The target is a bacterial thioredoxin: MTAFVTEIENNQFDQQVLQQTKPVIVDFWAPWCGPCKAMAPAFASLAEAYQNQMIFTKCDVDINTTVAERYGIKSIPTLMIFQGGTPINSITGMVSQSVLEEAIQKALAGEASPAPFIVN

The starting binder is a nanobody: EVQLVESGGGLVQPGRSLTLSCAASGFLVSKNVLGWYRQAPGKQRELVAAIHKRFTDYADSVKGRFTISRDNAKNSIYLQMNSLRPEDTALYYCARISPTDPGLIEVWGQGTQVTVSS

Folding the sequences together gives this model.
């Protein structure tokens, strides 16, 4: 979709997400998911805007089932923000660009949920 | 022959619950993307929920109230509808959804009516 969003696979997840020093946001999605596709333009716009501060990725759960299982992904879309190899926030379901941007800004400010969200 | 048959619709009061069922024949629900759509009077048909493998997708308007599920042994999917509201009144369709294009529906059921009214 965009040059600023990296598609990741099961075998690349540790390197491209967990081992990064910058925060990484992962969009867990699937090709058959209408709301996932509807949210993609907002995600891409924010990926361009925050390209120097955060790494934006997407992971097709139909293909990459091992990663999806590791993080308990059941409902899509799910957006999960990683810092230092651990999930620090997640959002389940389609959200507006402003809600997504607020989550990004909190992660960049060093704010983390007391526990990772695992949402159905 | 490929067929989807819905059942379980009816008249219910606001705040109550209803379970819809959809039986598939001619293909396995376990190997396809299945979902529920609804069409209210004067409106376009809209996605309610979809399921593939262990993954689900919900319309914002039903999230937290409706649950899609699948029973591979019965080759069926279900829609548990809780906390029903008058705006949930619609003809509900079971559908087989393209695995690569959510706008392409490969098979439609005939529909089952849900009416939420005092």
């Amino acid at each position: 979709m965009t040059a600023f969003v990296t598609e990741i696979e099961n075998n690349q997840f540790d390197q491209q997400v967990l081992q990064q020093t910058k925060p990484v946001i992962v969009d867990f999605w699937a090709p058959w998911c209408g709301p996932c596709k509807a949210m993609a333009p907002a995600f891409a716009s924010l990926a361009e805007a925050y390209q120097n501060q955060m790494i934006f990725t997407k992971c097709d759960v139909d293909i990459n089932t091992t990663v999806a299982e590791r993080y308990g992904i059941k409902s899509i879309p799910t957006l999960m923000i990683f810092q230092g190899g651990t999930p620090i926030n997640s959002i389940t379901g389609m959200v507006s660009q402003s809600v997504l941007e607020e989550a990004i800004q909190k992660a960049l400010a060093g704010e983390a949920s007391p526990a990772p969200f695992i949402v159905n | 022959e490929v067929q989807l048959v819905e059942s379980g619709g009816g008249l219910v009061q606001p705040g109550r619950s209803l379970t819809l069922s959809c039986a598939a024949s001619g293909f396995l629900v376990s190997k396809n993307v299945l979902g529920w759509y609804r069409q209210a009077p004067g409106k376009q048909r809209e996605l309610v929920a979809a399921i593939h493998k262990r993954f689900t997708d919900y319309a914002d308007s039903v999230k937290g109230r409706f649950t899609i599920s699948r029973d591979n042994a019965k080759n069926s999917i279900y829609l548990q509808m809780n906390s029903l509201r008058p705006e949930d009144t619609a003809l509900y369709y079971c559908a087989r959804i393209s695995p690569t294009d959510p706008g392409l529906i490969e098979v439609w059921g005939q529909g089952t009516q849900v009416t939420v009214s005092s």

Numbering runs sequentially along each chain, not by an antibody scheme. The site centres on the target's W32, in a stretch running from P31 to K37, and extends to V61, D62, the helical A68 and E69, and the loop from I73 to I76. The binder's V33 in CDR1, A50, H52, F55 and D57 in CDR2, and P102 in CDR3 gather around W32, and H52 forms hydrogen bonds with both W32 and D62. All structures and outcomes here are computed predictions, and none comes from an assay. Each design is built on the current lead, initially the starting binder, and compared with it.

The first design changes R to F at position 54, in CDR2. With this mutation, interaction with the target is predicted to be strongly disfavoured. The arginine lies against the target's E69, whereas the variant cannot be placed on the target with confidence. A nonpolar ring is plausibly a poor neighbour for that acidic side chain.

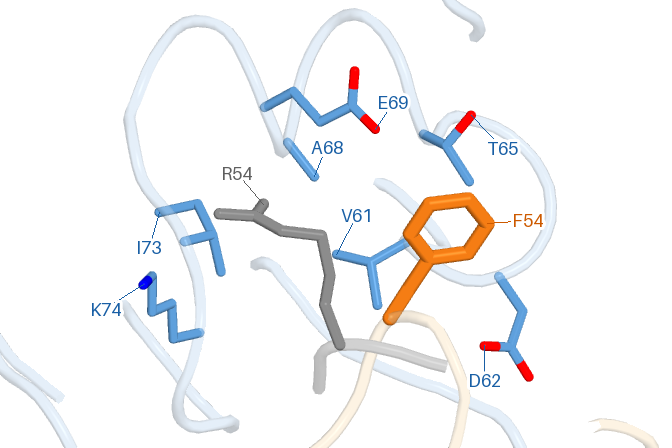
R to F at position 54, overlaid on the lead's pose, with the old side chain gray, the new one orange and target residues, including E69, blue. These views use one predicted model apiece and draw its polar contacts as dashes; the text counts only contacts that most of the models share.

The next design pairs I to G at position 97 with T to D at position 100, both in CDR3. Versus the current lead, it is predicted to be much the weaker binder. I97 grazes the target's W32, and the backbone of T100 hydrogen-bonds to the target's K37. The variant has no reliable pose. Glycine may loosen the loop, but the two effects cannot be separated.

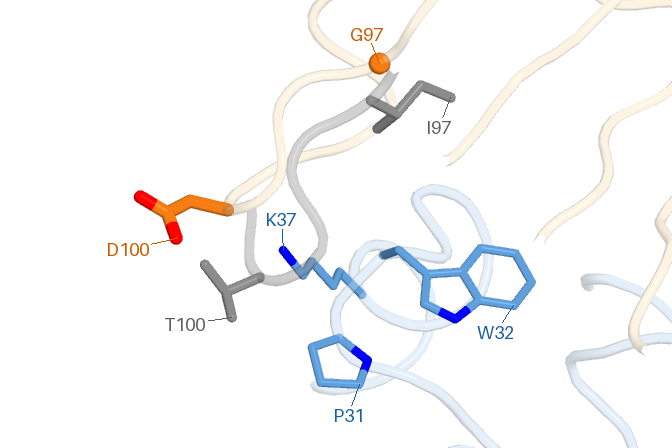
I to G at position 97 and T to D at position 100, with target residues P31, W32 and K37.

Also in CDR3, S to G at position 98 is combined with P to H at position 99. The computed verdict is reduced binding. Both original residues only brush the target's W32, with P99 also skimming P31, and the new contacts are uncertain. Adding glycine while removing proline could make the loop more flexible.

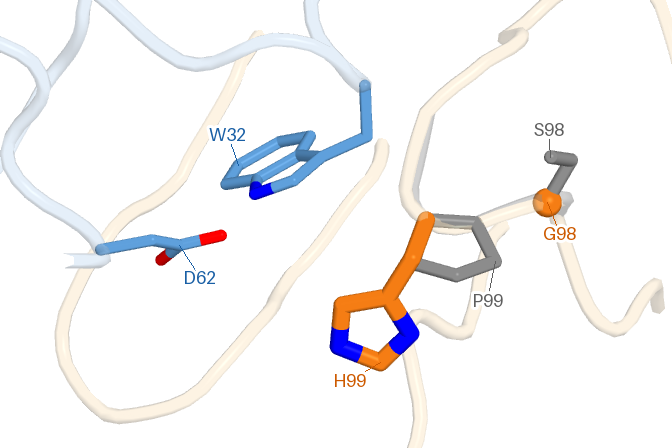
S to G at position 98 and P to H at position 99, with target residues W32 and D62.

Changing S to L at position 98 alone is expected to leave a far weaker binder. No dependable binding arrangement emerges, and the serine's faint contact with the target's W32 does not explain so large a loss.

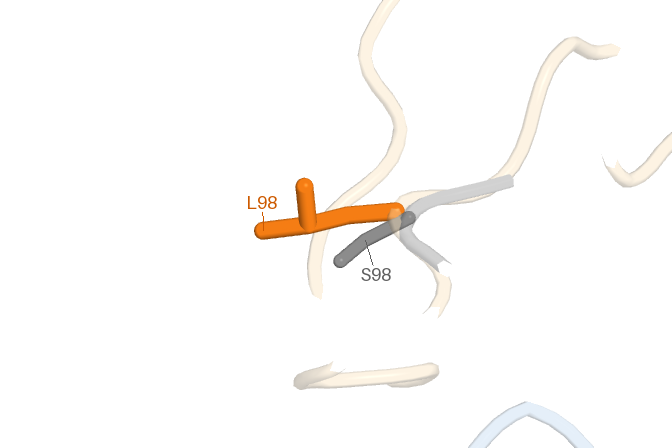
S to L at position 98, overlaid on the lead's pose, with no target residue near enough to draw.

Back in CDR2, a design carries K to Y at position 53 and F to L at position 55. It is modelled to engage the target far less strongly than the current lead does. K53 hydrogen-bonds to the backbone of the target's D62, while F55 nestles among the target's W32, V61, A68 and I73. The variant's placement is unresolved. Leucine may cover this hydrophobic patch less fully, though either mutation could be responsible.

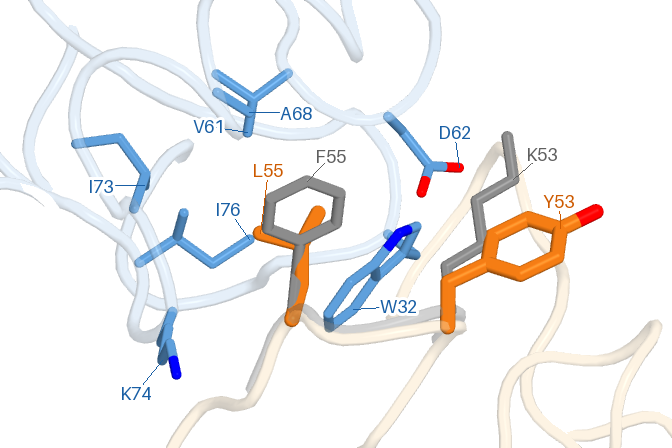
K to Y at position 53 and F to L at position 55, with target residues including W32, V61, D62 and I73.

With K to N at position 53 on its own, binding is predicted to be heavily disfavoured. No trustworthy pose is found, so the lysine appears to matter even with F55 intact. Asparagine can donate hydrogen bonds, but it is shorter and uncharged, and may fail to reach the target's D62 backbone.

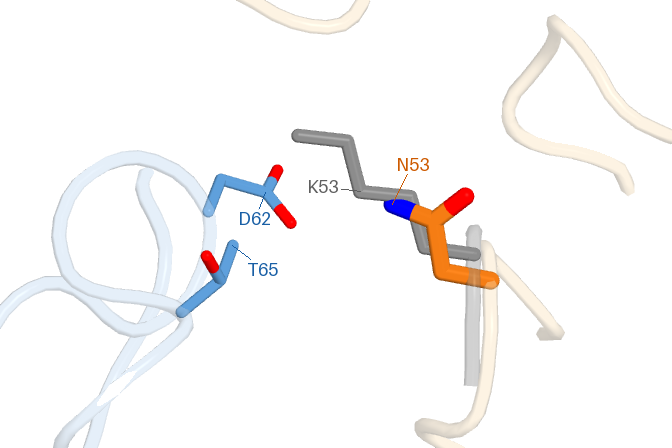
K to N at position 53, with target residues D62 and T65.

Another design changes P to V at position 102. Against the current lead, it is expected to be the weaker binder. The proline rests on the target's W32, C33, G34 and K37, and valine's contacts cannot be assigned. Since valine is also small and nonpolar, the ring's shape or its restraint of the backbone may be what is missed.

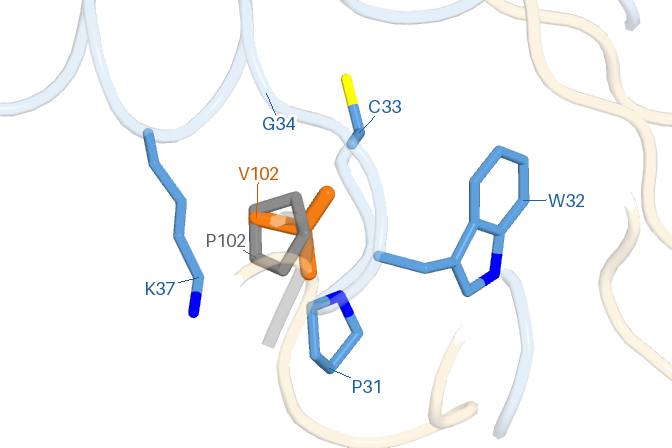
P to V at position 102, with target residues P31 to G34 and K37.

One residue along is G to D at position 103. The verdict is greatly improved predicted binding. Glycine makes no lasting contact, whereas aspartate forms a salt bridge with the target's K37. The binder's T100 loses its backbone hydrogen bond to K37, and its framework residue L47 now meets the target's P35. Giving the lysine an oppositely charged partner probably outweighs the lost bond. This design becomes the current lead.

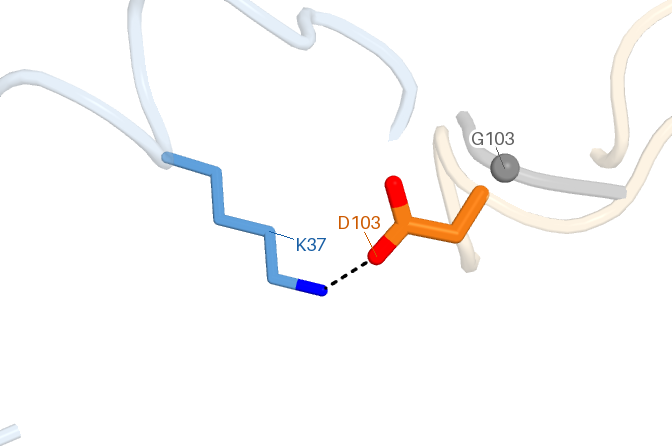
G to D at position 103, with target residue K37.

Introducing D to M at position 57 and P to Y at position 99 is expected to leave an about equally good binder. M57 keeps the aspartate's contacts with the target's W32, C33 and P35, but not I76. Where proline made only light contact, Y99 presses against the target's P31, W32 and D62, hydrogen-bonds to D62 and forms a backbone-to-backbone bond with W32. The binder's T100 regains its bond to K37, but H52 loses its bond to W32 and D103 its salt bridge. Gains and losses seem to cancel, and neither mutation is kept.

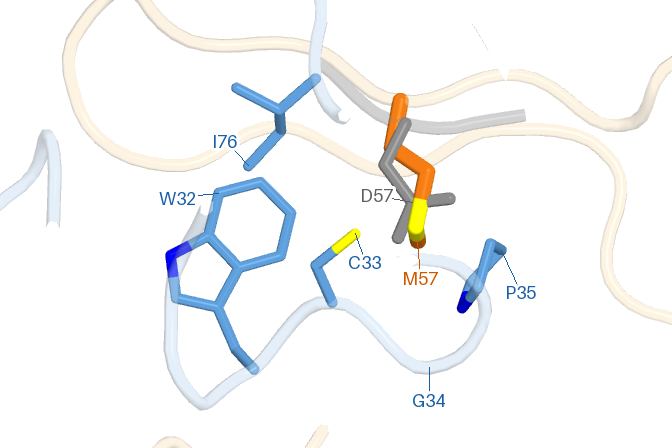
D to M at position 57, with target residues W32 to P35 and I76.

A design with P to V at position 99 and P to I at position 102 is predicted to engage the target much less strongly than the current lead. P99 lies at the fringe of the site and P102 sits against the target's W32 to G34 and K37, while the variant has no credible pose. The loss echoes valine at position 102, although position 99 may contribute.

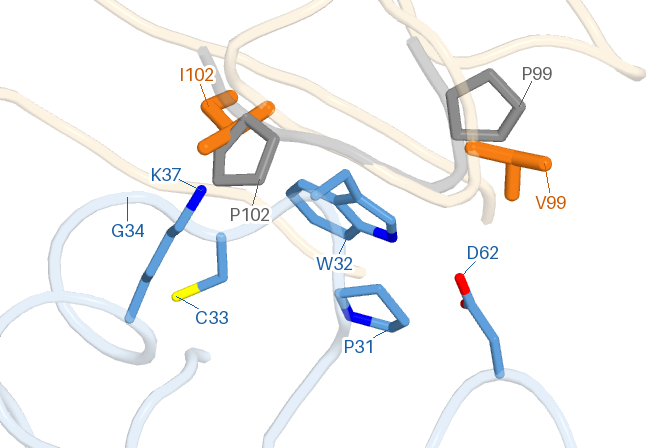
P to V at position 99 and P to I at position 102, with target residues including W32, K37 and D62.

Under R to Y at position 54, the modelled interaction is strongly disfavoured. In this lead, arginine only skims the target's E69 and K74, so direct contacts hardly explain why the variant cannot be reliably positioned. Both aromatic replacements fare poorly, suggesting that a rigid ring suits this spot less than a flexible polar chain.

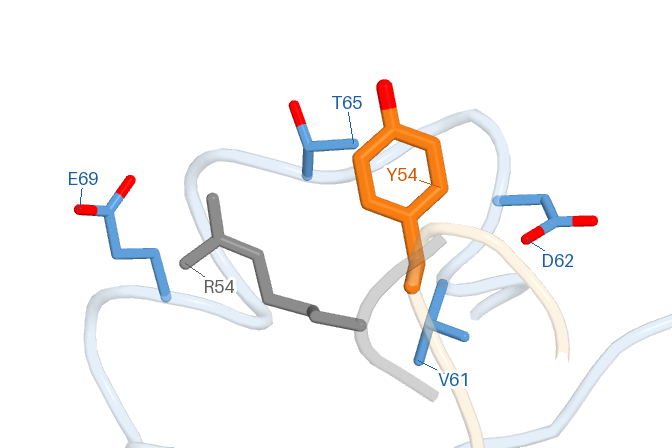
R to Y at position 54, overlaid on the lead's pose, with target residues V61, D62, T65 and E69.

The next design combines D to A at position 57 with T to E at position 100. Versus the current lead, it is predicted to be much the stronger binder. D57 lies against the target's W32, C33, P35 and I76, and alanine retains only I76. E100, like the threonine, merely grazes the target's P31. Removing a carboxylate from nonpolar surroundings may spare the cost of stripping away its water, and glutamate may weakly attract the target's K37, but neither mutation is tested alone. Both are carried forward with D103 in the new lead.

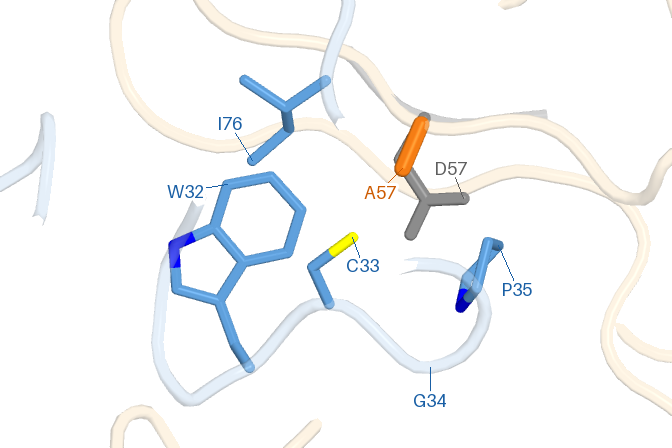
D to A at position 57, with target residues W32 to P35 and I76.

For T to S at position 56, the computed verdict is essentially unchanged binding. Both residues form backbone-to-backbone hydrogen bonds with the target's K74 and I76, which presumably makes threonine's methyl group dispensable. The binder's F55 loses a contact with K74 at little apparent cost, and the lead stays.

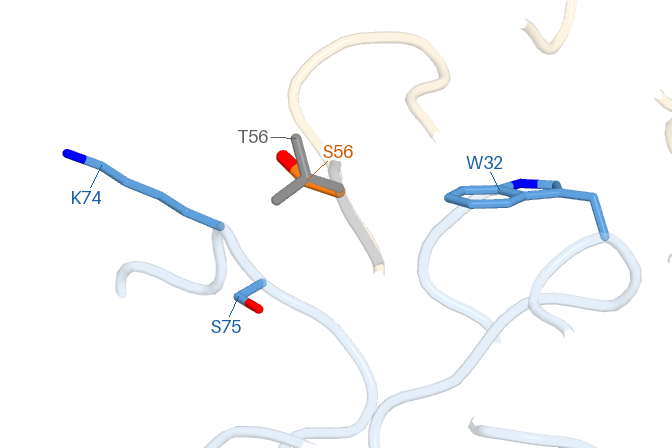
T to S at position 56, with target residues W32, K74 and S75.

Making T to A at position 56 together with A to Y at position 59 is expected to give a weaker binder. A56 preserves the backbone bonds, and Y59 just reaches the target's P35, where alanine had no stable contact. These contacts do not account for the decline or show which mutation causes it.

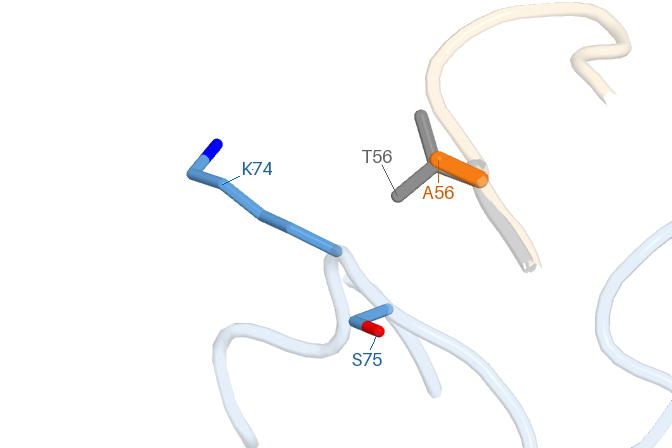
T to A at position 56, with target residues K74 and S75.

A design with R to Q at position 54 and P to T at position 102 is modelled to engage the target about as strongly as the current lead. R54 in this lead forms a salt bridge with the target's E69, which glutamine replaces with a hydrogen bond. T102 loses proline's packing against the target's C33 but keeps W32, G34 and K37, adding hydrogen bonds to the backbones of P31, W32 and G34. Its hydroxyl may supply what valine and isoleucine lack, though the paired mutations could be offsetting each other. Neither is retained.

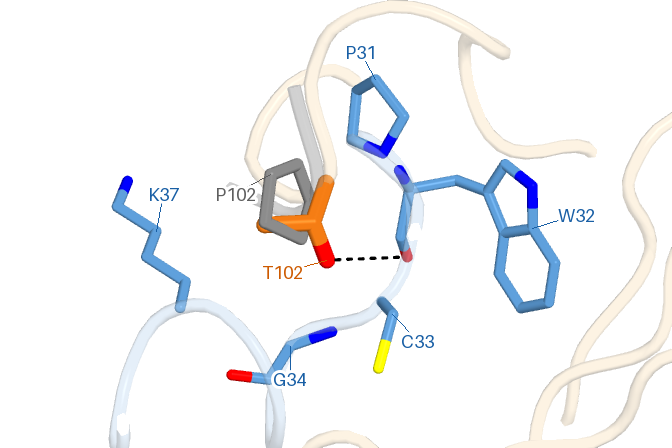
P to T at position 102, with target residues P31 to G34 and K37.

With K to R at position 53 and T to M at position 56, predicted binding is largely unaffected. Arginine, long and positive like lysine, maintains the bond to the target's D62 backbone. M56 keeps the backbone pairing and leans on the target's K74, while the binder's F55 loses that contact. The lead is unchanged.

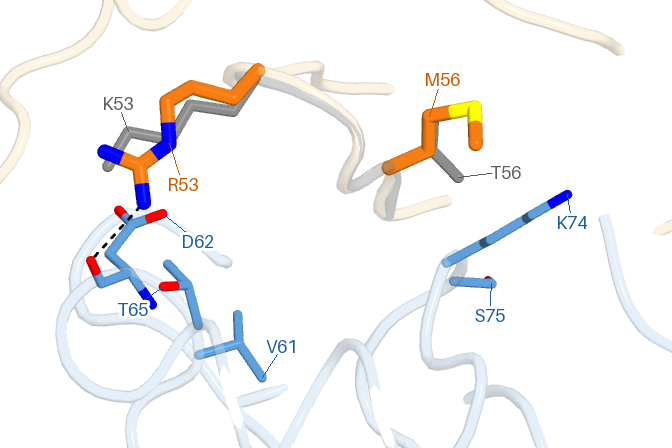
K to R at position 53 and T to M at position 56, with target residues including D62, K74 and S75.

The best design overall carries D to A at position 57, T to E at position 100 and G to D at position 103. Its interface is modelled with confidence, and it is predicted to bind far better than the starting binder.

Its sequence is: EVQLVESGGGLVQPGRSLTLSCAASGFLVSKNVLGWYRQAPGKQRELVAAIHKRFTAYADSVKGRFTISRDNAKNSIYLQMNSLRPEDTALYYCARISPEDPDLIEVWGQGTQVTVSS

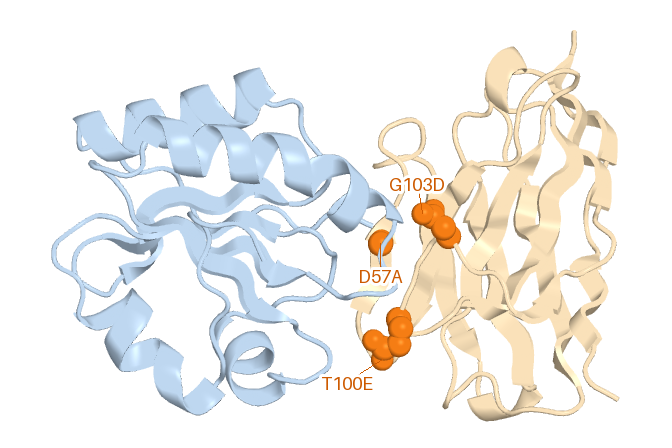
The final complex, with the target pale blue, the binder pale orange and the mutated side chains as orange spheres.

Against this thioredoxin, the predictions favour a binder that surrounds the target's W32 with V33, A50, H52, F55 and P102, and offers an aspartate at position 103 to the target's K37. They favour a long, positive side chain at position 53 for the target's D62 backbone, and a flexible polar one at position 54 for its E69. Position 56 works mainly through its backbone and accepts several side chains. A small nonpolar residue at position 57 and glutamate at position 100 are favoured as a pair. Position 102 suits proline, and possibly threonine.

The predictions argue against aromatic rings at position 54, asparagine at 53, leucine at 98 and branched hydrocarbon side chains at 102. Replacing F55 or adding glycine at position 97 or 98 also looks risky, though that evidence comes only from paired mutations.